Tuning a minibinder against an ImmA/IrrE family metallo-endopeptidase

The target was an ImmA/IrrE family metallo-endopeptidase from Dermabacteraceae.

Target sequence: MECPLPLRTSGRRRRTHHPMTTTSLPDTWTGPTTNQLIDSATDAGLIVCWISPRHPRQAAYAHAGGIIWLRRDLTDAEARSLLAHELGHCYYGDDGPQPPDIEARAWRWAARLLITDGAYAMAERQVGPSVPGLAEHLHVTSEAVAAYQSILRRVA

Starting binder: MEIIIDLDDPDNYEVFVNGEKVDQEELEKTVDELVKKYGIKGVNSLSEDDLRFILVEAVLIILRQ

Structure prediction before any mutation:
Amino acid sequence: MECPLPLRTSGRRRRTHHPMTTTSLPDTWTGPTTNQLIDSATDAGLIVCWISPRHPRQAAYAHAGGIIWLRRDLTDAEARSLLAHELGHCYYGDDGPQPPDIEARAWRWAARLLITDGAYAMAERQVGPSVPGLAEHLHVTSEAVAAYQSILRRVA
Amino acid sequence: MEIIIDLDDPDNYEVFVNGEKVDQEELEKTVDELVKKYGIKGVNSLSEDDLRFILVEAVLIILRQ
Repeated sequence: MECPLPLRTSGRRRRTHHPMTTTSLPDTWTGPTTNQLIDSATDAGLIVCWISPRHPRQAAYAHAGGIIWLRRDLTDAEARSLLAHELGHCYYGDDGPQPPDIEARAWRWAARLLITDGAYAMAERQVGPSVPGLAEHLHVTSEAVAAYQSILRRVA
Repeated sequence: MEIIIDLDDPDNYEVFVNGEKVDQEELEKTVDELVKKYGIKGVNSLSEDDLRFILVEAVLIILRQ
């Protein structure tokens, strides 16, 4: 990762204003939690900044300052997926507006982080291959599922 | 670091760093100094996007002191 090295470990007593669902994860949900992603980002020296629900964009990454912007009103699935996506931009050093192929690259990076092969296979058996059903079952956004499926097609 | 920027009151901004509120007098002083440094007429002339960047910069200044 090209971001600054982390200076702090997890263990903060207080988490405020990110979407707080009870974190009892299903056994098939083996990717990192939102809190684990926040801890990884802050350990890498990034600033995770929660902003007004009035902001028109749900999330953004400012590479020059190492800032990830996230709306405070995101669901846990949205926060988890969008944070992973912005970390993908950080990993690749993306700065400024991104064309569709760079956005897709960041979503593929996020999908590999959020969705294990085992969890996907189980989810697909249970709810079928439709993106909305899989997204709900896997606790991610549709973009993450679509990106995962695109990885499978590339291997084929 | 984890920051919460609260702009819900348009007349008063608040910032929390790792769950702790940044001292309001120190925050406002630092913001006003940055606004003068950048030649901006006043905080009220900033877009919300620009204000958020100024607030992050102000926090970084405060934490280094």

Every structure and change in binding described here was predicted rather than measured.

The first mutant, D6S, rendered the binder far less potent than the starting baseline in the prediction. D6, on the binder's first strand, had only grazed the target's R72, yet with serine there the complex could not be modelled reliably. A negative charge near that arginine may have helped, but so faint a contact hardly explained so large a loss.

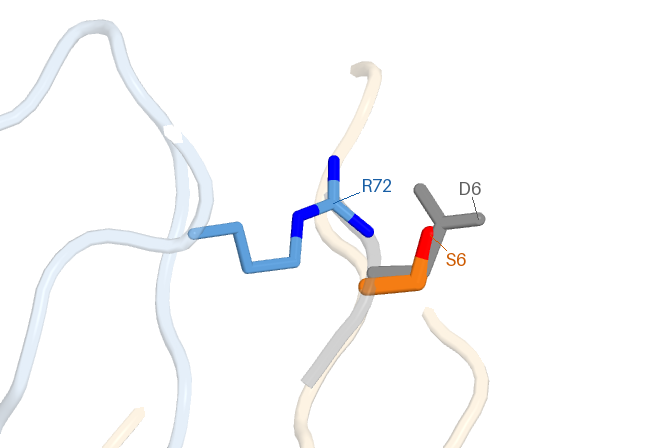
D6S near target R72, with the mutant laid onto the baseline's pose, the old side chain gray, the new one orange and target residues blue. Each close-up shows one of several predicted models, with close polar atoms joined by dashes; only those that persist from model to model count as bonds in the text.

Compared with the baseline, the binder carrying I3R+G19L+E48D showed a large loss of predicted affinity. No dependable pose emerged. I3 had rested against the target's I47 and C49, a greasy spot that probably suited arginine poorly. E48, on the binder's second helix, had formed a salt bridge with target R54, while loop residue G19 had no lasting contact. The three effects could not be separated.

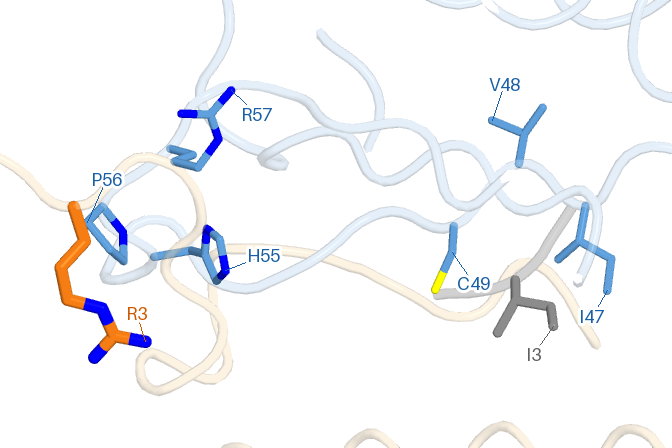
I3R laid onto the baseline's pose, near target I47, V48 and C49.

Predicted binding with M1H+G19A worsened sharply, again leaving the pose uncertain. M1 had hydrogen-bonded backbone to backbone with the target's L46 and V48, and its side chain had leaned on I47. The more polar histidine may have fitted badly there, or the binder's loop may have needed the flexibility of glycine.

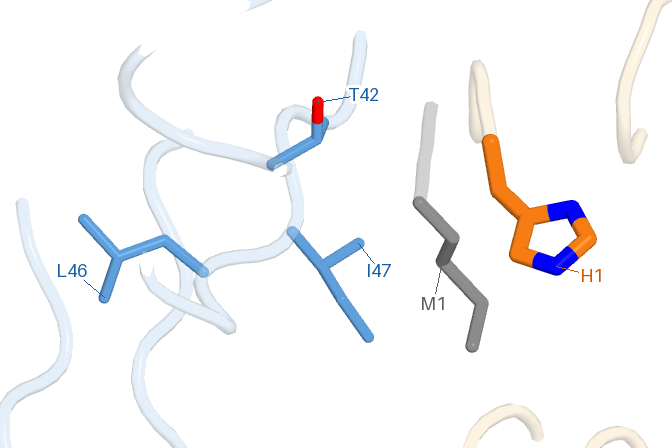
M1H beside target T42, L46 and I47.

Once E2A+I4L+D6N was in the sequence, predicted affinity was lower. E2 had packed against the target's I38 and W50 and hydrogen-bonded to W50, whereas alanine merely brushed V48 and W50. L4 still lay on W50, and N6 stayed marginal to R72. The binder's M1 gained a backbone hydrogen bond to T42 but lost its hold on I47 and V48, suggesting that the strand's tip had shifted.

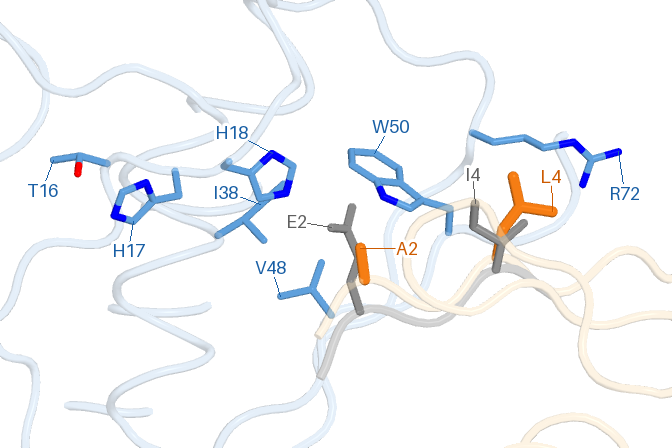
E2A and I4L, with target residues including I38, V48 and W50.

E2V+I3L appeared to leave computed affinity higher, and this mutant became the baseline. V2 gave up the glutamate's hydrogen bond and only lightly touched the target's I38, T42, V48 and W50. L3 kept the packing on I47 and C49 and the backbone bonds to V48 and W50. The contacts did not explain the gain, though valine's liking for strands or a snugger fit by leucine might have.

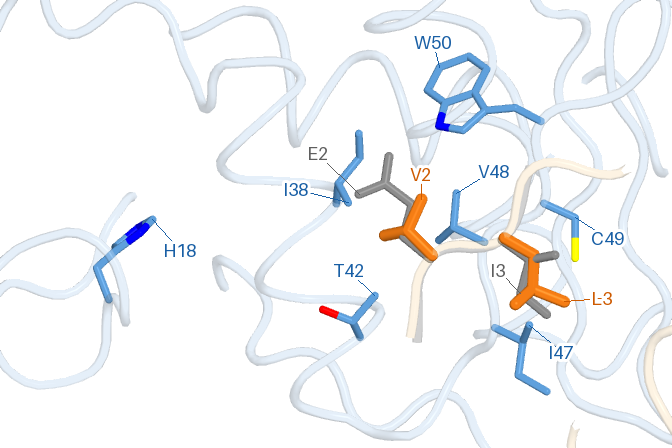
E2V and I3L along target I38, T42 and I47 through W50.

I5A+F53A rendered the binder much less potent in the model, and no trustworthy pose remained. I5 had packed against the target's C49 and paired with the backbone of W50, while F53, on the second helix, had covered A62, I67 and W69. Trimming both to methyl groups presumably removed much of the buried hydrophobic surface.

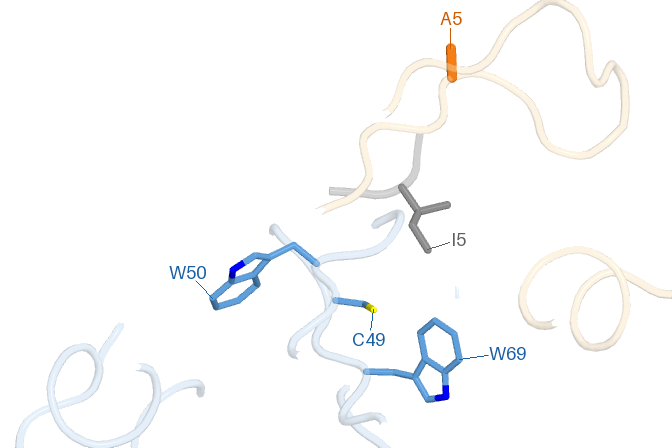
I5A laid onto the baseline's pose, near target C49, W50 and W69.

Against the baseline, the binder carrying R52Y showed a gain in predicted affinity, and the mutation was kept. Arginine had lain across the target's I51 and W69 and hydrogen-bonded to H55. Tyrosine preserved the packing but bonded to the backbone of target S52 instead, and the binder's I5 gained a backbone hydrogen bond to R72. A rigid ring with a polar tip seemed well matched to this hydrophobic patch with a polar edge.

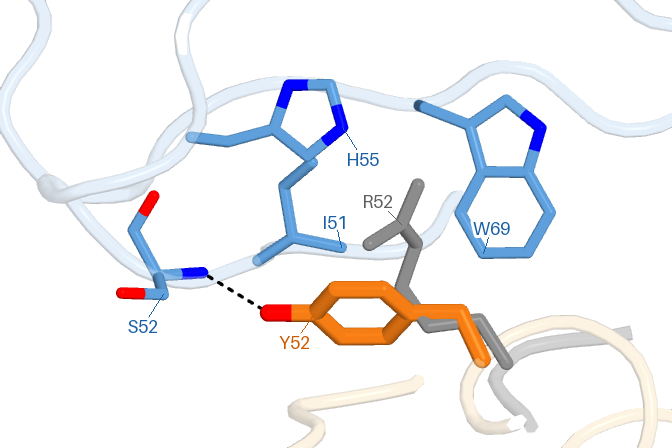
R52Y among target I51, S52, H55 and W69.

Modelled binding with M1E+L3I+I4V worsened greatly. E1 kept the backbone bond to the target's V48 but lost methionine's packing on I47. I3 and V4 made the same contacts as their predecessors, while the binder's D8 lost its salt bridge to R54. Putting a charge beside I47 was a plausible cost, though undoing I3L or shrinking position 4 could also have hurt.

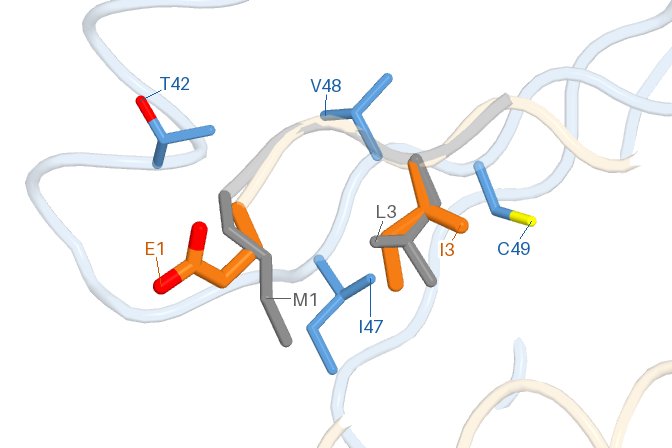
M1E and L3I beside target T42, I47, V48 and C49.

With V2E+Y52I in the sequence, expected affinity was far lower. E2 recovered its original contacts with the target's I38 and W50. I52 still packed on I51 and W69 but had no hydroxyl to offer target S52. The binder's strand gained backbone bonds to S52 and traded its polar links to R72 for packing, while binder V56 came off W69. Both mutations removed residues from earlier gains, so either could have been responsible.

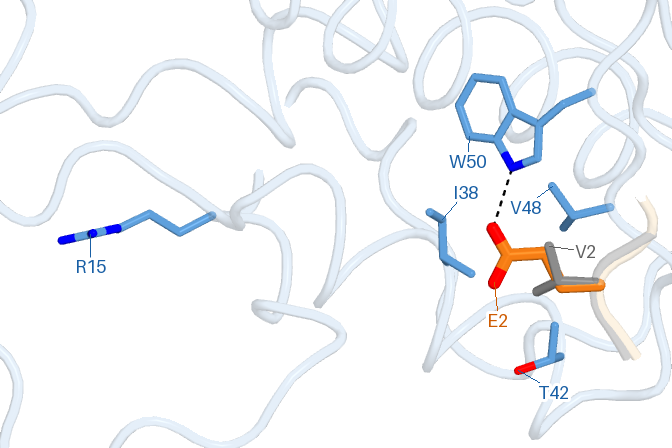
V2E near target I38, T42, V48 and W50.

E48Q seemed to leave predicted affinity about where it was, and the baseline stayed. The salt bridge to the target's R54 gave way to a glancing contact with H55, and the binder's L7 also lost its backbone bond to R54. These links apparently added little, as often happens when water competes for polar groups.

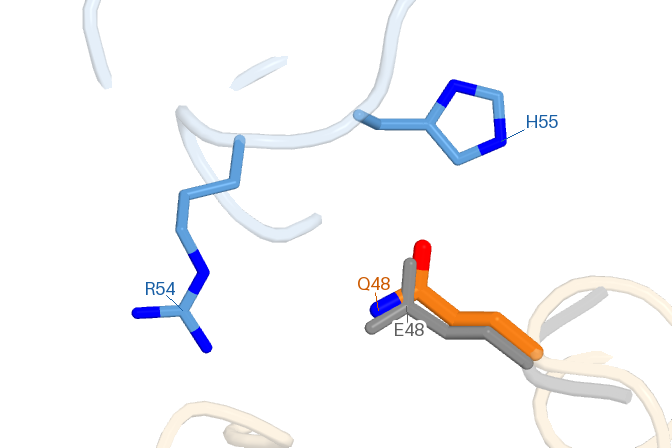
E48Q near target R54 and H55.

D8E+N18E+L55I rendered the binder more potent in the prediction, and all three mutations were carried forward. D8 had formed salt bridges with the target's R54 and R72. E8 instead made a backbone hydrogen bond to R54, and the binder's D6 took up a salt bridge with R72. Neither loop position 18 nor helix position 55 contacted the target consistently, before or after. The gain could have come from the rearranged charges or from within the binder's own fold.

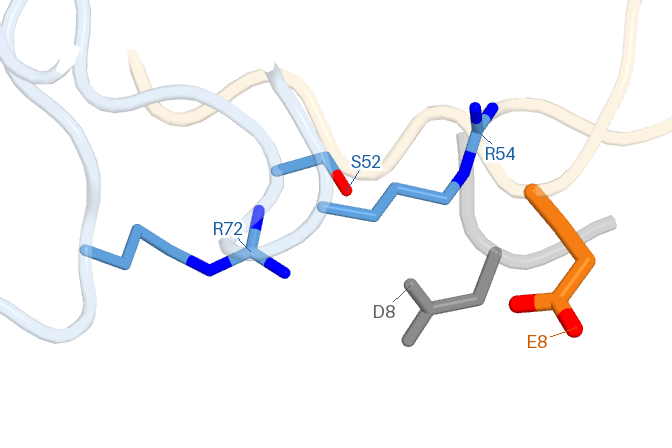
D8E near target S52, R54 and R72.

Relative to this baseline, the binder carrying D49E+V56M showed a loss of predicted affinity. On the second helix, E49 lost the aspartate's hydrogen bond to the target's H55. M56 reached past W69, valine's partner, to I47, C49 and I67. The binder's L7 and E48 left R54 for S52 and H55, respectively, so the extra packing may have come at the price of reseating the binder.

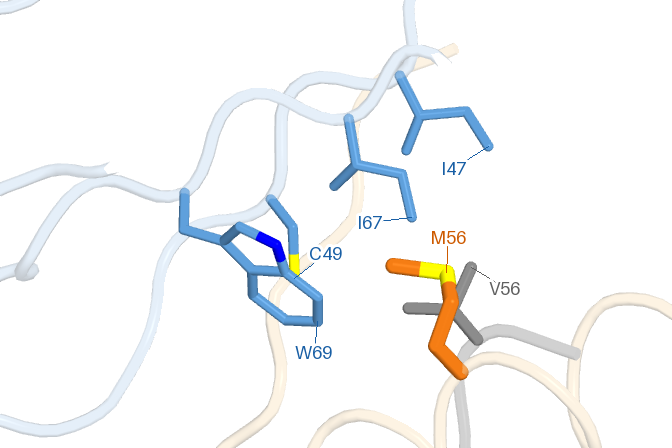
V56M among target I47, C49, I67 and W69.

Computed binding with I5V+D6S+Y52K worsened markedly. V5 bonded to the backbone of target W50 and S52 but no longer packed on C49, and S6 reduced the salt bridge with R72 to a hydrogen bond. K52 packed on I51, H55 and W69 and bonded to H55, but brought its positive charge close to the target's R57. Each mutation had a plausible cost, and D6S had already fared badly alone.

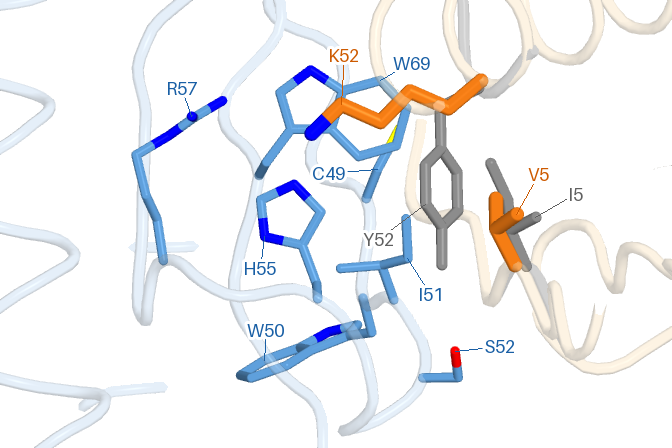
I5V and Y52K, with target residues including C49, I51, H55, R57 and W69.

Once D49N+Y52G was in place, predicted affinity was much lower. N49 retained the hydrogen bond to the target's H55, but G52 scarcely reached W69 and lost tyrosine's contacts with I51 and S52. New contacts from binder I5 to W69 and from binder E48 to target S52 did not compensate. Losing the ring seemed the likelier cause, especially as glycine also tends to destabilize helices.

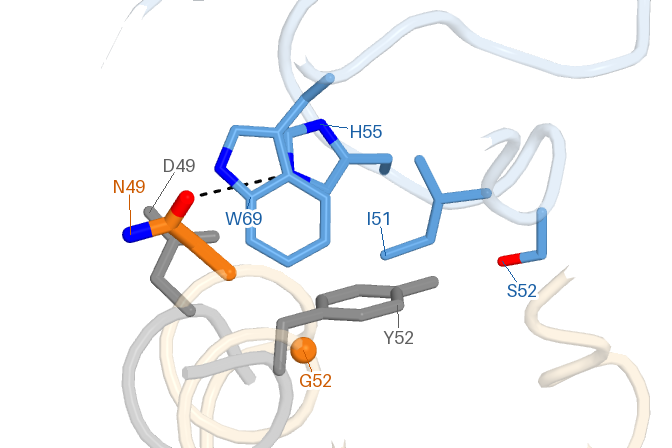
D49N and Y52G near target I51, S52, H55 and W69.

L7Q+D49L appeared to leave modelled affinity far lower. L7 had made a backbone bond to the target's R54, whereas Q7 just skimmed S52. L49 replaced the hydrogen bond to H55 with packing on H55 and W69. The binder's E48 moved from R54 to H55, and Y52 lost its bond to target S52. Added hydrophobic contact apparently could not make up for the disturbance around this target loop.

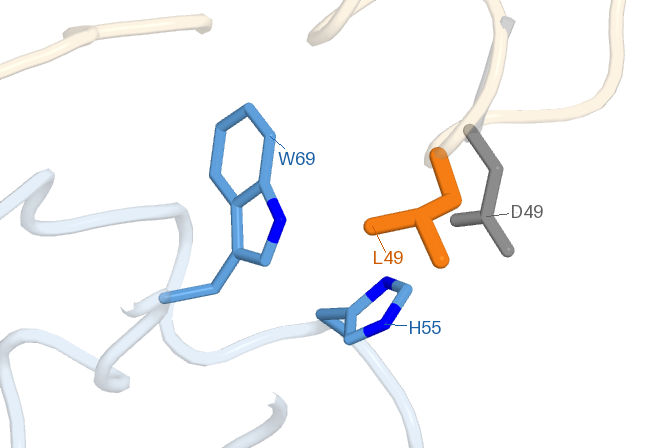
D49L against target H55 and W69.

L3F+Y52H rendered the binder far less potent by prediction. F3 kept leucine's contacts, but its neighbors M1 and I5 lost their packing on the target's I47 and C49, respectively, as though the larger ring had crowded them out. H52 packed on I51, H55 and W69 without tyrosine's hydrogen bond to target S52. Either change could have driven the drop.

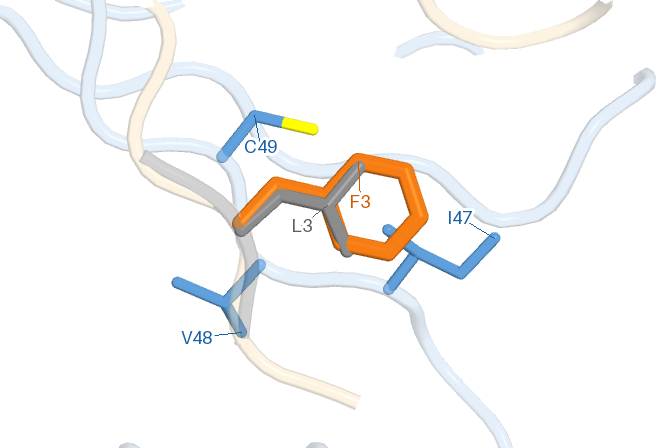
L3F against target I47, V48 and C49.

Compared with the baseline, the binder carrying V56F showed a large loss of predicted affinity. Phenylalanine extended beyond the target's W69 to I47 and I67, but the binder's L60 and F53 lost their respective contacts with those two residues. E48 again left R54 for H55. As with methionine, a larger side chain here seemed to disturb the helix's fit, and this time the mutation acted alone.

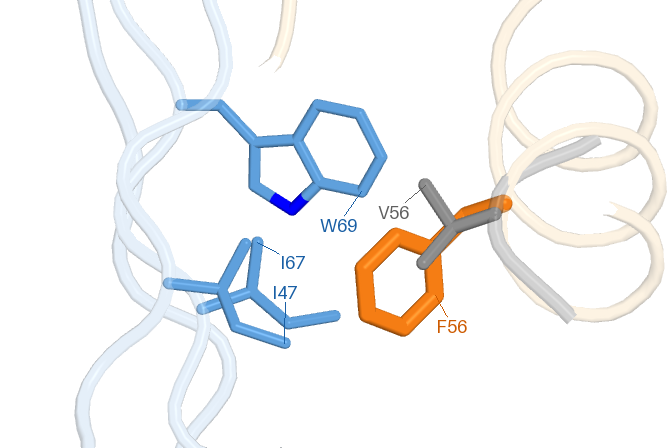
V56F near target I47, I67 and W69, with the old binder laid onto the new pose.

The best design was therefore the baseline carrying E2V+I3L+D8E+N18E+R52Y+L55I. It had a confidently modelled interface and was predicted to bind far better than the starting binder.

Final binder: MVLIIDLEDPDNYEVFVEGEKVDQEELEKTVDELVKKYGIKGVNSLSEDDLYFIIVEAVLIILRQ

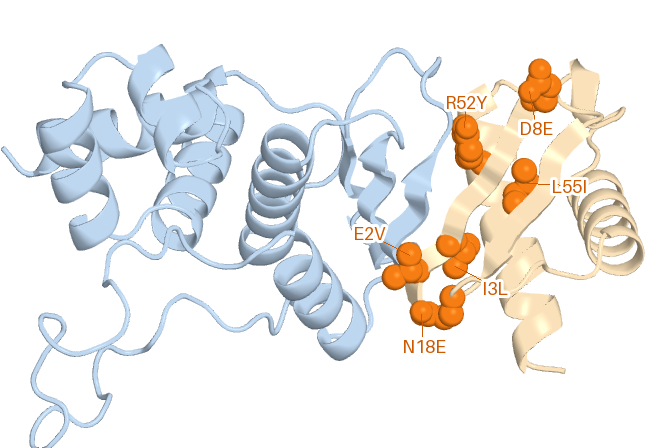
The final complex, with the target pale blue, the binder pale orange and side chains that differ from the start as orange spheres.

For this target, the predictions favored a binder strand that paired with the backbone of L46, V48 and W50 and presented moderately sized hydrophobic side chains. The binder's M1, L3 and I5 covered target I47 and C49, with I4 on W50 and valine at position 2. Mutants with a charge at 1 or 3, a ring at 3 or a smaller residue at 5 all scored poorly, although each carried other mutations too.

On the second helix, the predictions favored tyrosine at 52, packing on the target's I51 and W69 while hydrogen-bonding to its S52 backbone. Binder F53 covered target A62, I67 and W69, and L60 rested on I47. Between them, position 56 did best as a compact valine, since bulkier residues touched more of the target yet came with weaker predicted binding.

Among the polar positions, the predictions favored keeping aspartate at binder position 6, facing target R72, and more tentatively at 49, facing H55. Glutamate at 8 belonged to a favorable combination, while the charge at 48 looked dispensable. The clearest changes to avoid, each tested alone, were serine at 6 and phenylalanine at 56.